# Nanobody replacements against archaeal ribosomal protein L30

The target is L30, a protein of the archaeal 50S ribosomal subunit.

Target sequence: MSKLVAVKVRGSIDANQKVKKTLQTLGLEKKNQARVMEDTDSNKGNMQQAKDYIAYGEVSDDFAEEIGEVGETVSLSPPSGGFKSTKRQYHQGGSLGNRDDMESLLKKMN

Starting nanobody: QVQLVESGGGLVQPGRSLRLSCAASGYIEDIIYMAWYRQAPGKQRELVASIRIGDRLSYADSVKGRFTISRDNGKNTVYLQMNSLKPEDTAVYYCNVGGKKYWGQGTQVTVSS

Here is the predicted structure of the unmutated complex.
């Protein structure tokens, strides 16, 4: 079974009002904040709406417990070695968007 | 593979202290979550204290202010300092690491006159 985790990668001062509201709904207002959520289509949709400011993806239930409780926003350290480009999607060599390596990323943010 | 070795349990009088230790062997880079659980006879296993990512600590209400969880970053060892012990703290204490993935065998703590 799995959960979703999202982490705020870059500041959102330049985001439009719709994206700022979505980040507030996700509980992700400051850089390096992360939140564990249930793996639902609604939560995925919200994460995709904020994809230019966050990294997100599935993690195992066991790993989600290492991050926090479902619905809890937590502050993490910046990743060791830093983020790759904070203006590009993961598939394009950057840090943003849906990622299949979220557990590896989060381990670096310890 | 991770193997857990617990120590420090025993029989003590109320008001005294014990320090539990749990050493985890194996893949040290994979251990972020460390926790202590306890199970009294006839009761369900309950979380006592945990350390999550970013060294965030959590405690059960019944032990706040009396118990302290800590870890030795260099040795993948987690500790539970138990002060002001009460008879209701009597239980088998289990070490847990990696979410709910790895469990120790348990160490008995008995608090009795």
């Amino acid at each position: 079974m799995s959960k979703l985790v999202a982490v705020k990668v870059r500041g959102s001062i330049d985001a439009n009002q719709k994206v700022k509201k979505t980040l507030q709904t996700l509980g992700l207002e400051k850089k390096n904040q992360a939140r564990v959520m249930e793996d639902t289509d609604s939560n995925k949709g919200n994460m995709q709406q904020a994809k230019d400011y966050i990294a997100y993806g599935e993690v195992s239930d066991d790993f989600a417990e290492e991050i926090g409780e479902v619905g809890e926003t937590v502050s993490l350290s910046p990743p060791s070695g830093g983020f790759k480009s904070t203006k590009r999607q993961y598939h394009q060599g950057g840090s943003l968007g849906n990622r299949d390596d979220m557990e590896s990323l989060l381990k670096k943010m310890n | 593979q991770v193997q857990l070795v617990e120590s420090g349990g025993g029989l003590v009088q109320p008001g005294r202290s014990l320090r539990l230790s749990c050493a985890a062997s194996g893949y040290i880079e994979d251990i972020i979550y460390m926790a202590w659980y306890r199970q009294a006879p006839g009761k369900q296993r309950e979380l006592v204290a945990s350390i999550r990512i970013g060294d965030r600590l959590s405690y059960a209400d019944s032990v706040k202010g009396r118990f302290t969880i800590s870890r030795d970053n260099g040795k993948n060892t987690v500790y539970l300092q138990m002060n002001s012990l009460k008879p209701e703290d009597t239980a088998v204490y289990y070490c847990n690491v990696g979410g709910k993935k790895y469990w120790g065998q348990g160490t008995q703590v008995t608090v009795s006159s």

The site spans two helices, around target residues 62–67 and 106–109, with neighbouring strands and loops. Both chains are numbered sequentially, without an antibody numbering scheme. All structures and binding effects here are computed; none is measured.

The starting nanobody, which the model cannot place reliably, is the first lead. Each mutant is built on the current lead and compared with it.

## Asp30Thr and Tyr33Val

Computed against the current lead, Asp30Thr with Tyr33Val is negative for binding. These CDR1 replacements remove a charge and an aromatic ring. Neither design docks convincingly, so contacts cannot explain the difference.

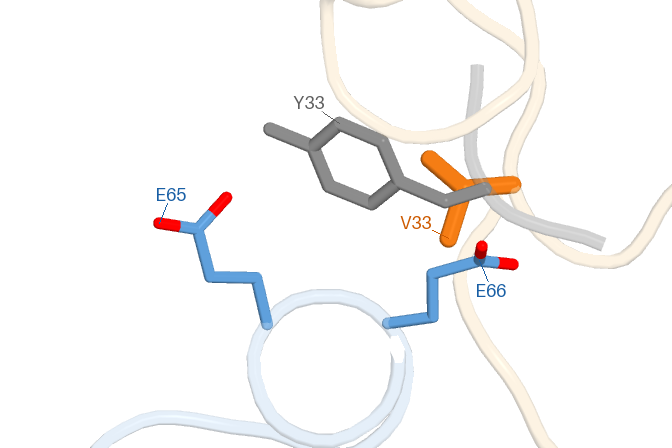
Tyr33Val with target Glu65 and Glu66, showing the old side chain in gray, the new in orange and target residues in blue. Dashes in these pictures mark polar contacts in a single prediction; only those that persist from model to model count as bonds in the text.

## Tyr33Phe and Gly54Gln

Per the model, binding after Tyr33Phe and Gly54Gln moves sharply upward, and this mutant becomes the lead. A defined pose appears. Phe33 rests against target Glu65 and Glu66, with a backbone hydrogen bond to Glu66.

In CDR2, Gln54 packs against target Leu76 and Asn110 and hydrogen-bonds to Ser77 and the Met109 backbone, while its own backbone bonds to Asn110. Its amide plausibly suits this polar patch, though the two replacements share the credit.

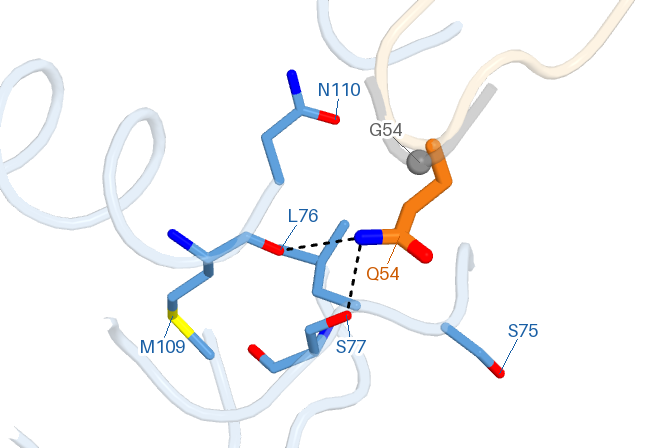
Gly54Gln with target Leu76, Ser77, Met109 and Asn110.

## Ile32Leu, Asp55Ser and Gly99Ala

With Ile32Leu, Asp55Ser and Gly99Ala, the nanobody is likely a better binder, and all three carry forward. Leu32 in CDR1 gives up a backbone hydrogen bond to target Glu66 but extends its packing from Glu66 and Lys107 to Phe63 and Asn110. Ala99 in CDR3 settles against target Asp62 and Glu66, which glycine only grazed. CDR2 position 55 has no lasting contact either way.

Broader packing may outweigh the losses, which include Phe33's backbone bond and the salt bridge from binder Arg52 to target Glu65.

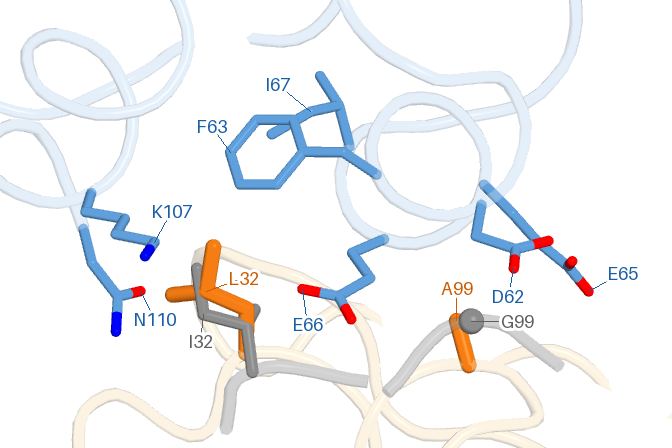
Ile32Leu and Gly99Ala with target Asp62, Phe63, Glu66, Lys107 and Asn110.

## Leu32Phe and Gln54Leu

As a result of Leu32Phe and Gln54Leu, much predicted affinity is lost, along with any reliable pose. Leucine cannot make Gln54's side-chain hydrogen bonds, and phenylalanine may crowd the space beside target Glu66 and Lys107. Either could be responsible.

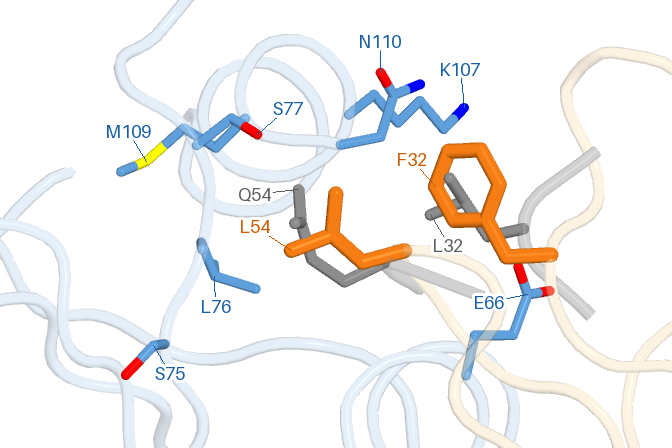
Leu32Phe and Gln54Leu with target Glu66, Leu76, Ser77, Lys107 and Asn110.

## Arg52Asp

The computed outcome of Arg52Asp is strongly negative for binding. In the current lead, this CDR2 arginine hydrogen-bonds to the backbone of target Glu65 and lies against Glu66. The mutant has no dependable pose, probably because aspartate lacks the reach and brings negative charge to an acidic surface.

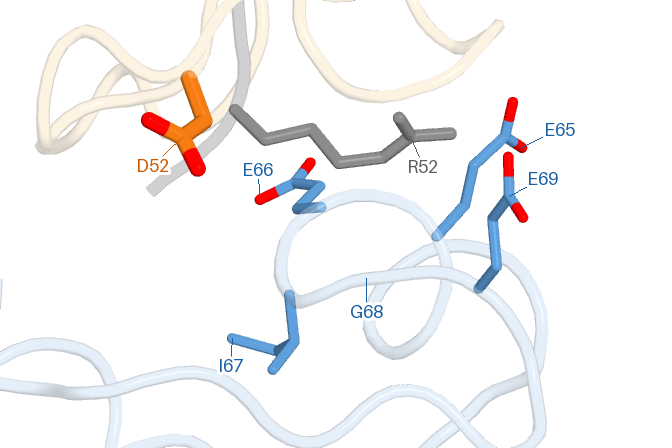
Arg52Asp laid onto the earlier design's pose, with target Glu65, Glu66 and Glu69.

## Arg52Ser

Modelled binding after Arg52Ser moves steeply downward. The pose shifts, and Ser52 bonds to the backbone of target Asn110 instead of Glu65. Binder Ile53 loses its backbone bond to target Glu66 and its packing on Ile67 and Leu76. Binder Asp30 gains a salt bridge to target Lys107, but binder Glu29 approaches the like-charged target Glu103.

Since a neutral residue also fares poorly, position 52 appears to need length, positive charge or both.

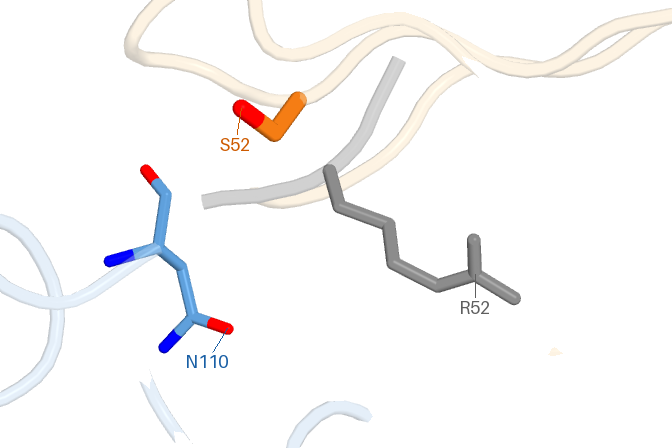
Arg52Ser with target Asn110, the old binder laid onto the new pose.

## Phe33Tyr and Ile53Lys

Phe33Tyr and Ile53Lys make a likely much poorer binder, with no settled pose. Ile53 in CDR2 normally packs against target Ile67, Leu76 and Asn110, a largely hydrophobic spot where a charge may be costly. The hydroxyl added at position 33, beside target Glu66, could also contribute.

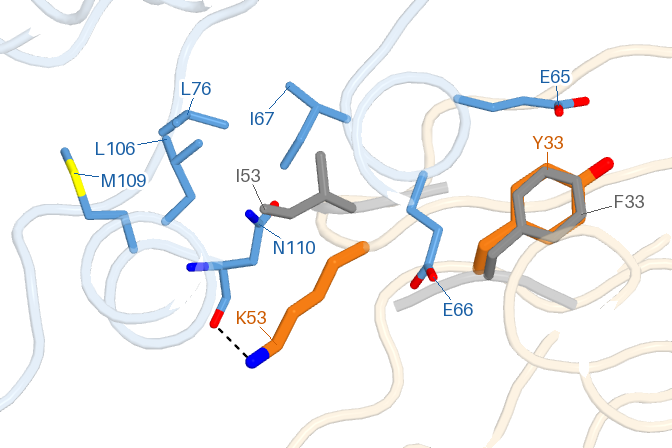
Ile53Lys and Phe33Tyr with target Glu66, Ile67, Leu76 and Asn110.

## Phe33Val, Gln54Arg and Ala99Leu

With Phe33Val, Gln54Arg and Ala99Leu, predicted affinity falls heavily and the pose becomes uncertain. The mutant removes the ring against target Glu66, swaps the amide at Ser77 for a larger charged group, and adds bulk beside Asp62. These effects cannot be separated.

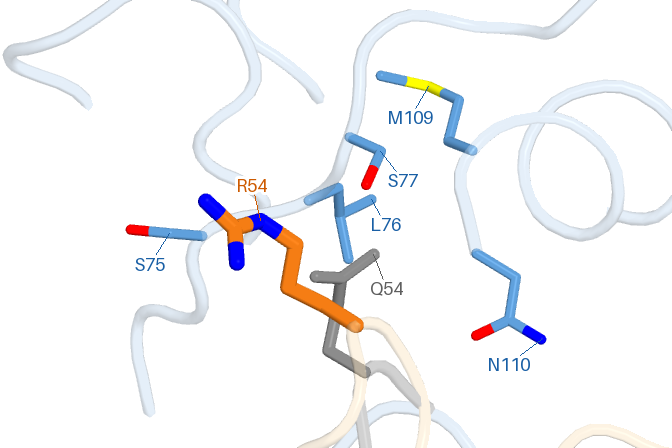
Gln54Arg with target Leu76, Ser77, Met109 and Asn110.

## Leu32Val and Ile53Gln

Computed against the current lead, Leu32Val with Ile53Gln is strongly negative for binding. The shorter Val32 no longer reaches target Phe63. Gln53 bonds to the backbones of target Leu106 and Met109 but loses the Ile67 packing and the Glu66 backbone bond.

Binder Gln54 also loses its bonds to target Met109 and Asn110, and binder Arg56 its salt bridge to target Glu72. The new polar contacts seem a poor trade.

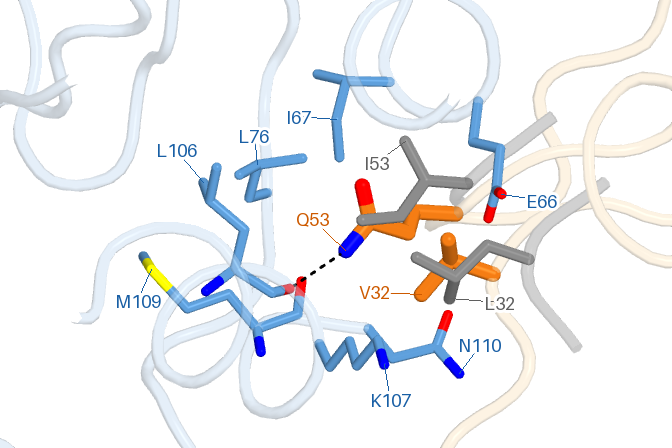
Ile53Gln and Leu32Val with target Glu66, Ile67, Leu76, Leu106 and Met109.

## Phe33Tyr, Ile53Tyr and Gly98His

Per the model, binding after Phe33Tyr, Ile53Tyr and Gly98His drops steeply. Tyr33 still packs on target Glu66, and His98 in CDR3 only brushes it, as glycine does. Tyr53 keeps the backbone bond but loses target Leu76, while binder Leu32 leaves Glu66 and Arg52 regains its salt bridge to target Glu65. These modest changes do not explain so large a fall.

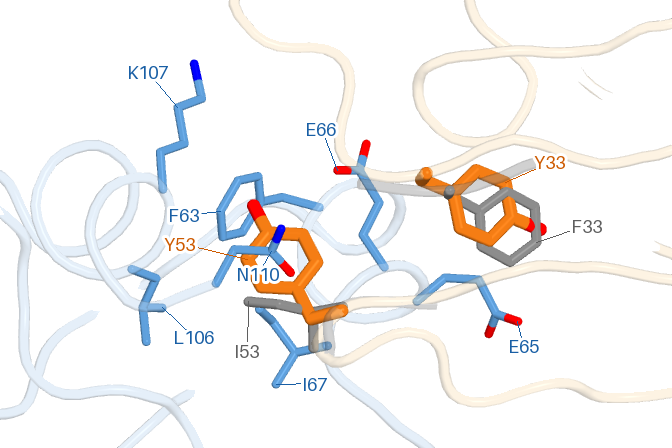
Ile53Tyr and Phe33Tyr with target Glu65, Glu66, Ile67 and Asn110.

## Ile31Leu, Arg52Ile and Lys100Gly

A nanobody carrying Ile31Leu, Arg52Ile and Lys100Gly is likely a far poorer binder, and the model cannot place it. Ile31 in CDR1 and Lys100 in CDR3 make only glancing contact in the current lead. Position 52 is the main suspect, since isoleucine has neither arginine's charge nor its hydrogen-bond donors, but it is not tested alone.

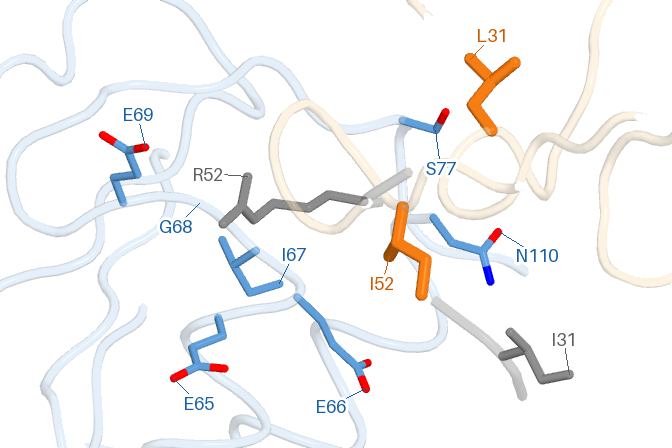
Arg52Ile and Ile31Leu with target Glu65, Glu66 and Asn110.

## Gly98Tyr

As a result of Gly98Tyr, predicted affinity is lost. The ring only skims target Asp62 and Glu66, although binder Ala99 gains packing on target Glu65. The contacts offer no clear cause; the loop may prefer glycine's flexibility.

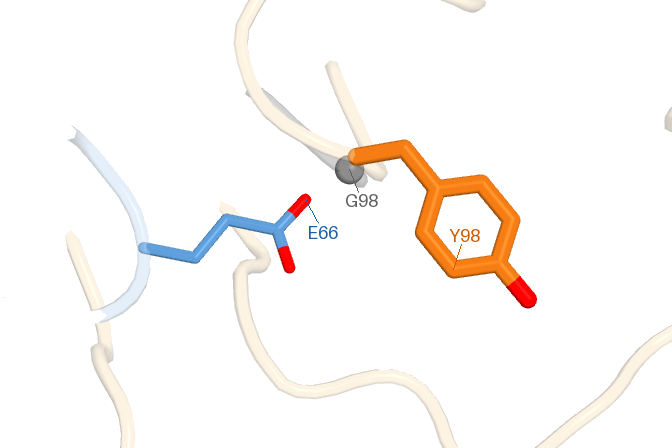
Gly98Tyr with target Glu66.

## Ile31His and Gln54Asn

The computed outcome of Ile31His with Gln54Asn is strongly negative for binding. Position 31 stays peripheral, brushing target Glu66 instead of Asn110. Asn54 keeps target Leu76, Ser77 and Asn110 but bonds to the backbone of Ser75 instead of Met109.

Binder Leu32 and Phe33 gain backbone bonds to target Glu66, while Ala99 leaves Asp62. Glutamine's extra reach may matter, though the histidine confounds that reading.

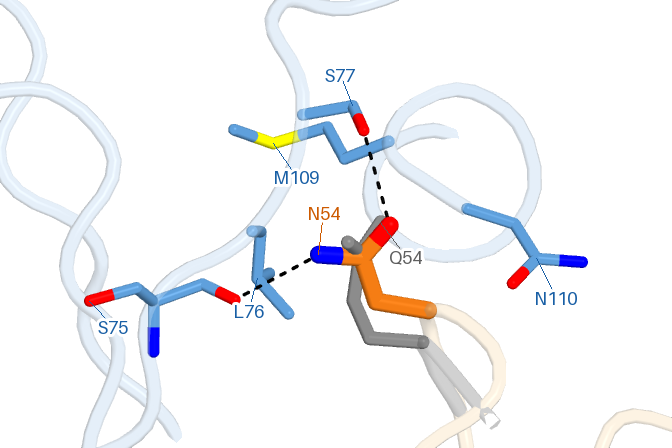
Gln54Asn with target Ser75, Leu76, Ser77, Met109 and Asn110.

## Asp30Gln, Phe33Arg and Lys100Asn

Modelled binding after Asp30Gln, Phe33Arg and Lys100Asn moves sharply downward. Arg33 forms a salt bridge with target Glu65, and binder Arg52 gains bridges to Glu65 and Glu69. However, positions 30 and 32 stop packing on target Lys107, and binder Ile53 loses target Ile67 and the Glu66 backbone bond. Position 100 remains marginal. The added salt bridges apparently cannot make up for the disturbed core.

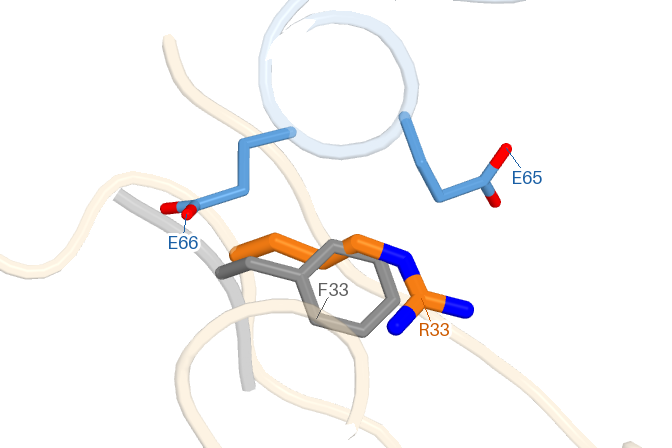
Phe33Arg with target Glu65 and Glu66.

## Gln54Gly and Gly98Pro

Gln54Gly and Gly98Pro give a likely much weaker binder. Gly54 retains none of glutamine's hydrogen bonds, and Pro98 merely grazes target Glu65. Binder Arg52 loses its packing on target Glu66, Ile53 its backbone bond there, and Ala99 its hold on Asp62. Both the missing amide and a stiffer CDR3 are plausible causes.

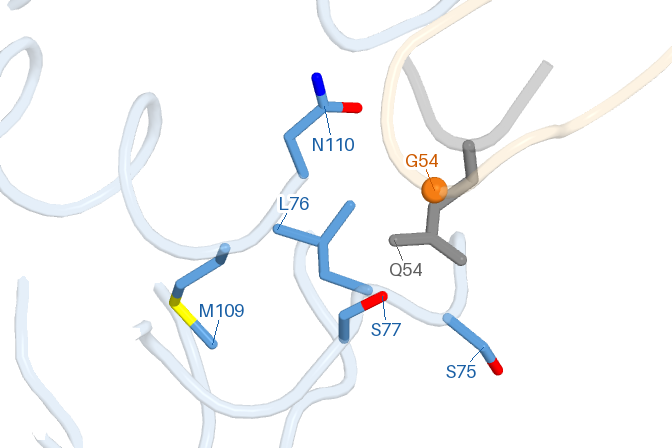
Gln54Gly with target Ser75, Ser77, Met109 and Asn110.

## Arg52Lys

As a result of Arg52Lys, predicted affinity is gained, and the mutant becomes the lead. Lysine keeps the bond to the target Glu65 backbone and the packing on Glu66. Binder Phe33 now reaches target Phe63, Ile53 adds Glu66, and Lys100 packs on Asp62, while Leu32 retains only Lys107. Lysine's smaller tip may let its neighbours settle while preserving charge and reach.

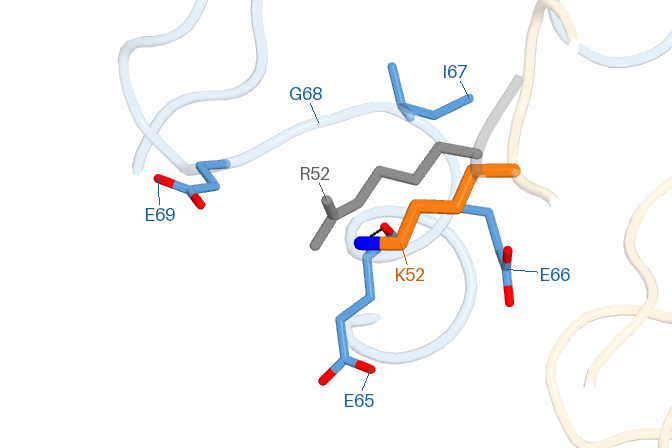
Arg52Lys with target Glu65, Glu66 and Glu69.

## The resulting design

The Arg52Lys mutant is the best overall, with a confidently modelled interface and far better predicted binding than the start. It also carries Ile32Leu, Tyr33Phe, Gly54Gln, Asp55Ser and Gly99Ala.

Final nanobody: QVQLVESGGGLVQPGRSLRLSCAASGYIEDILFMAWYRQAPGKQRELVASIKIQSRLSYADSVKGRFTISRDNGKNTVYLQMNSLKPEDTAVYYCNVGAKKYWGQGTQVTVSS

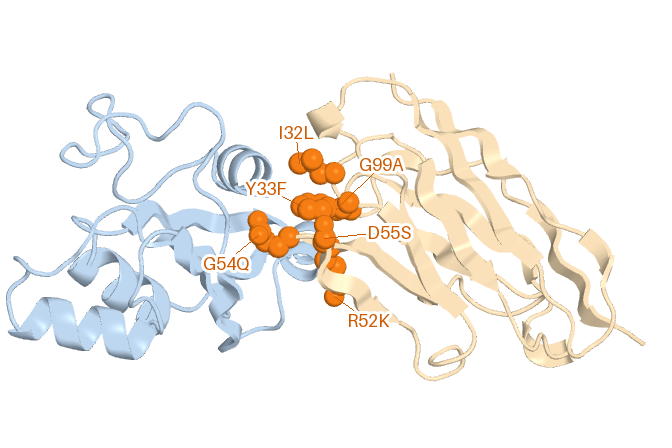
The whole final complex, with the target pale blue, the binder pale orange and side chains that differ from the start as orange spheres.

## What the target wants

The predictions favor an interface centred on CDR2. The firmest evidence is for a long, positive side chain at binder position 52, lysine ahead of arginine, reaching the target Glu65 backbone. They also favor aliphatic Ile53 against target Ile67 and Leu76, with its backbone bonded to Glu66, and neutral, polar Gln54 linking target Ser77, Met109 and Asn110. Binder Arg56, never varied, pairs with target Glu72.

Around this core, the favored binder residues are Leu32 against target Lys107, Phe33 against Phe63 and Glu66, small residues at 98 and 99, and Lys100 forming a salt bridge with target Asp62. Apart from Arg52Lys and the other single replacements at 52 and 98, these preferences rest on combined changes and are tentative.

The predictions argue against short or acidic residues at 52, polar or bulky ones at 53, losing glutamine at 54, and enlarging Gly98. They also discourage adding salt bridges at the expense of Ile53's packing and backbone bond.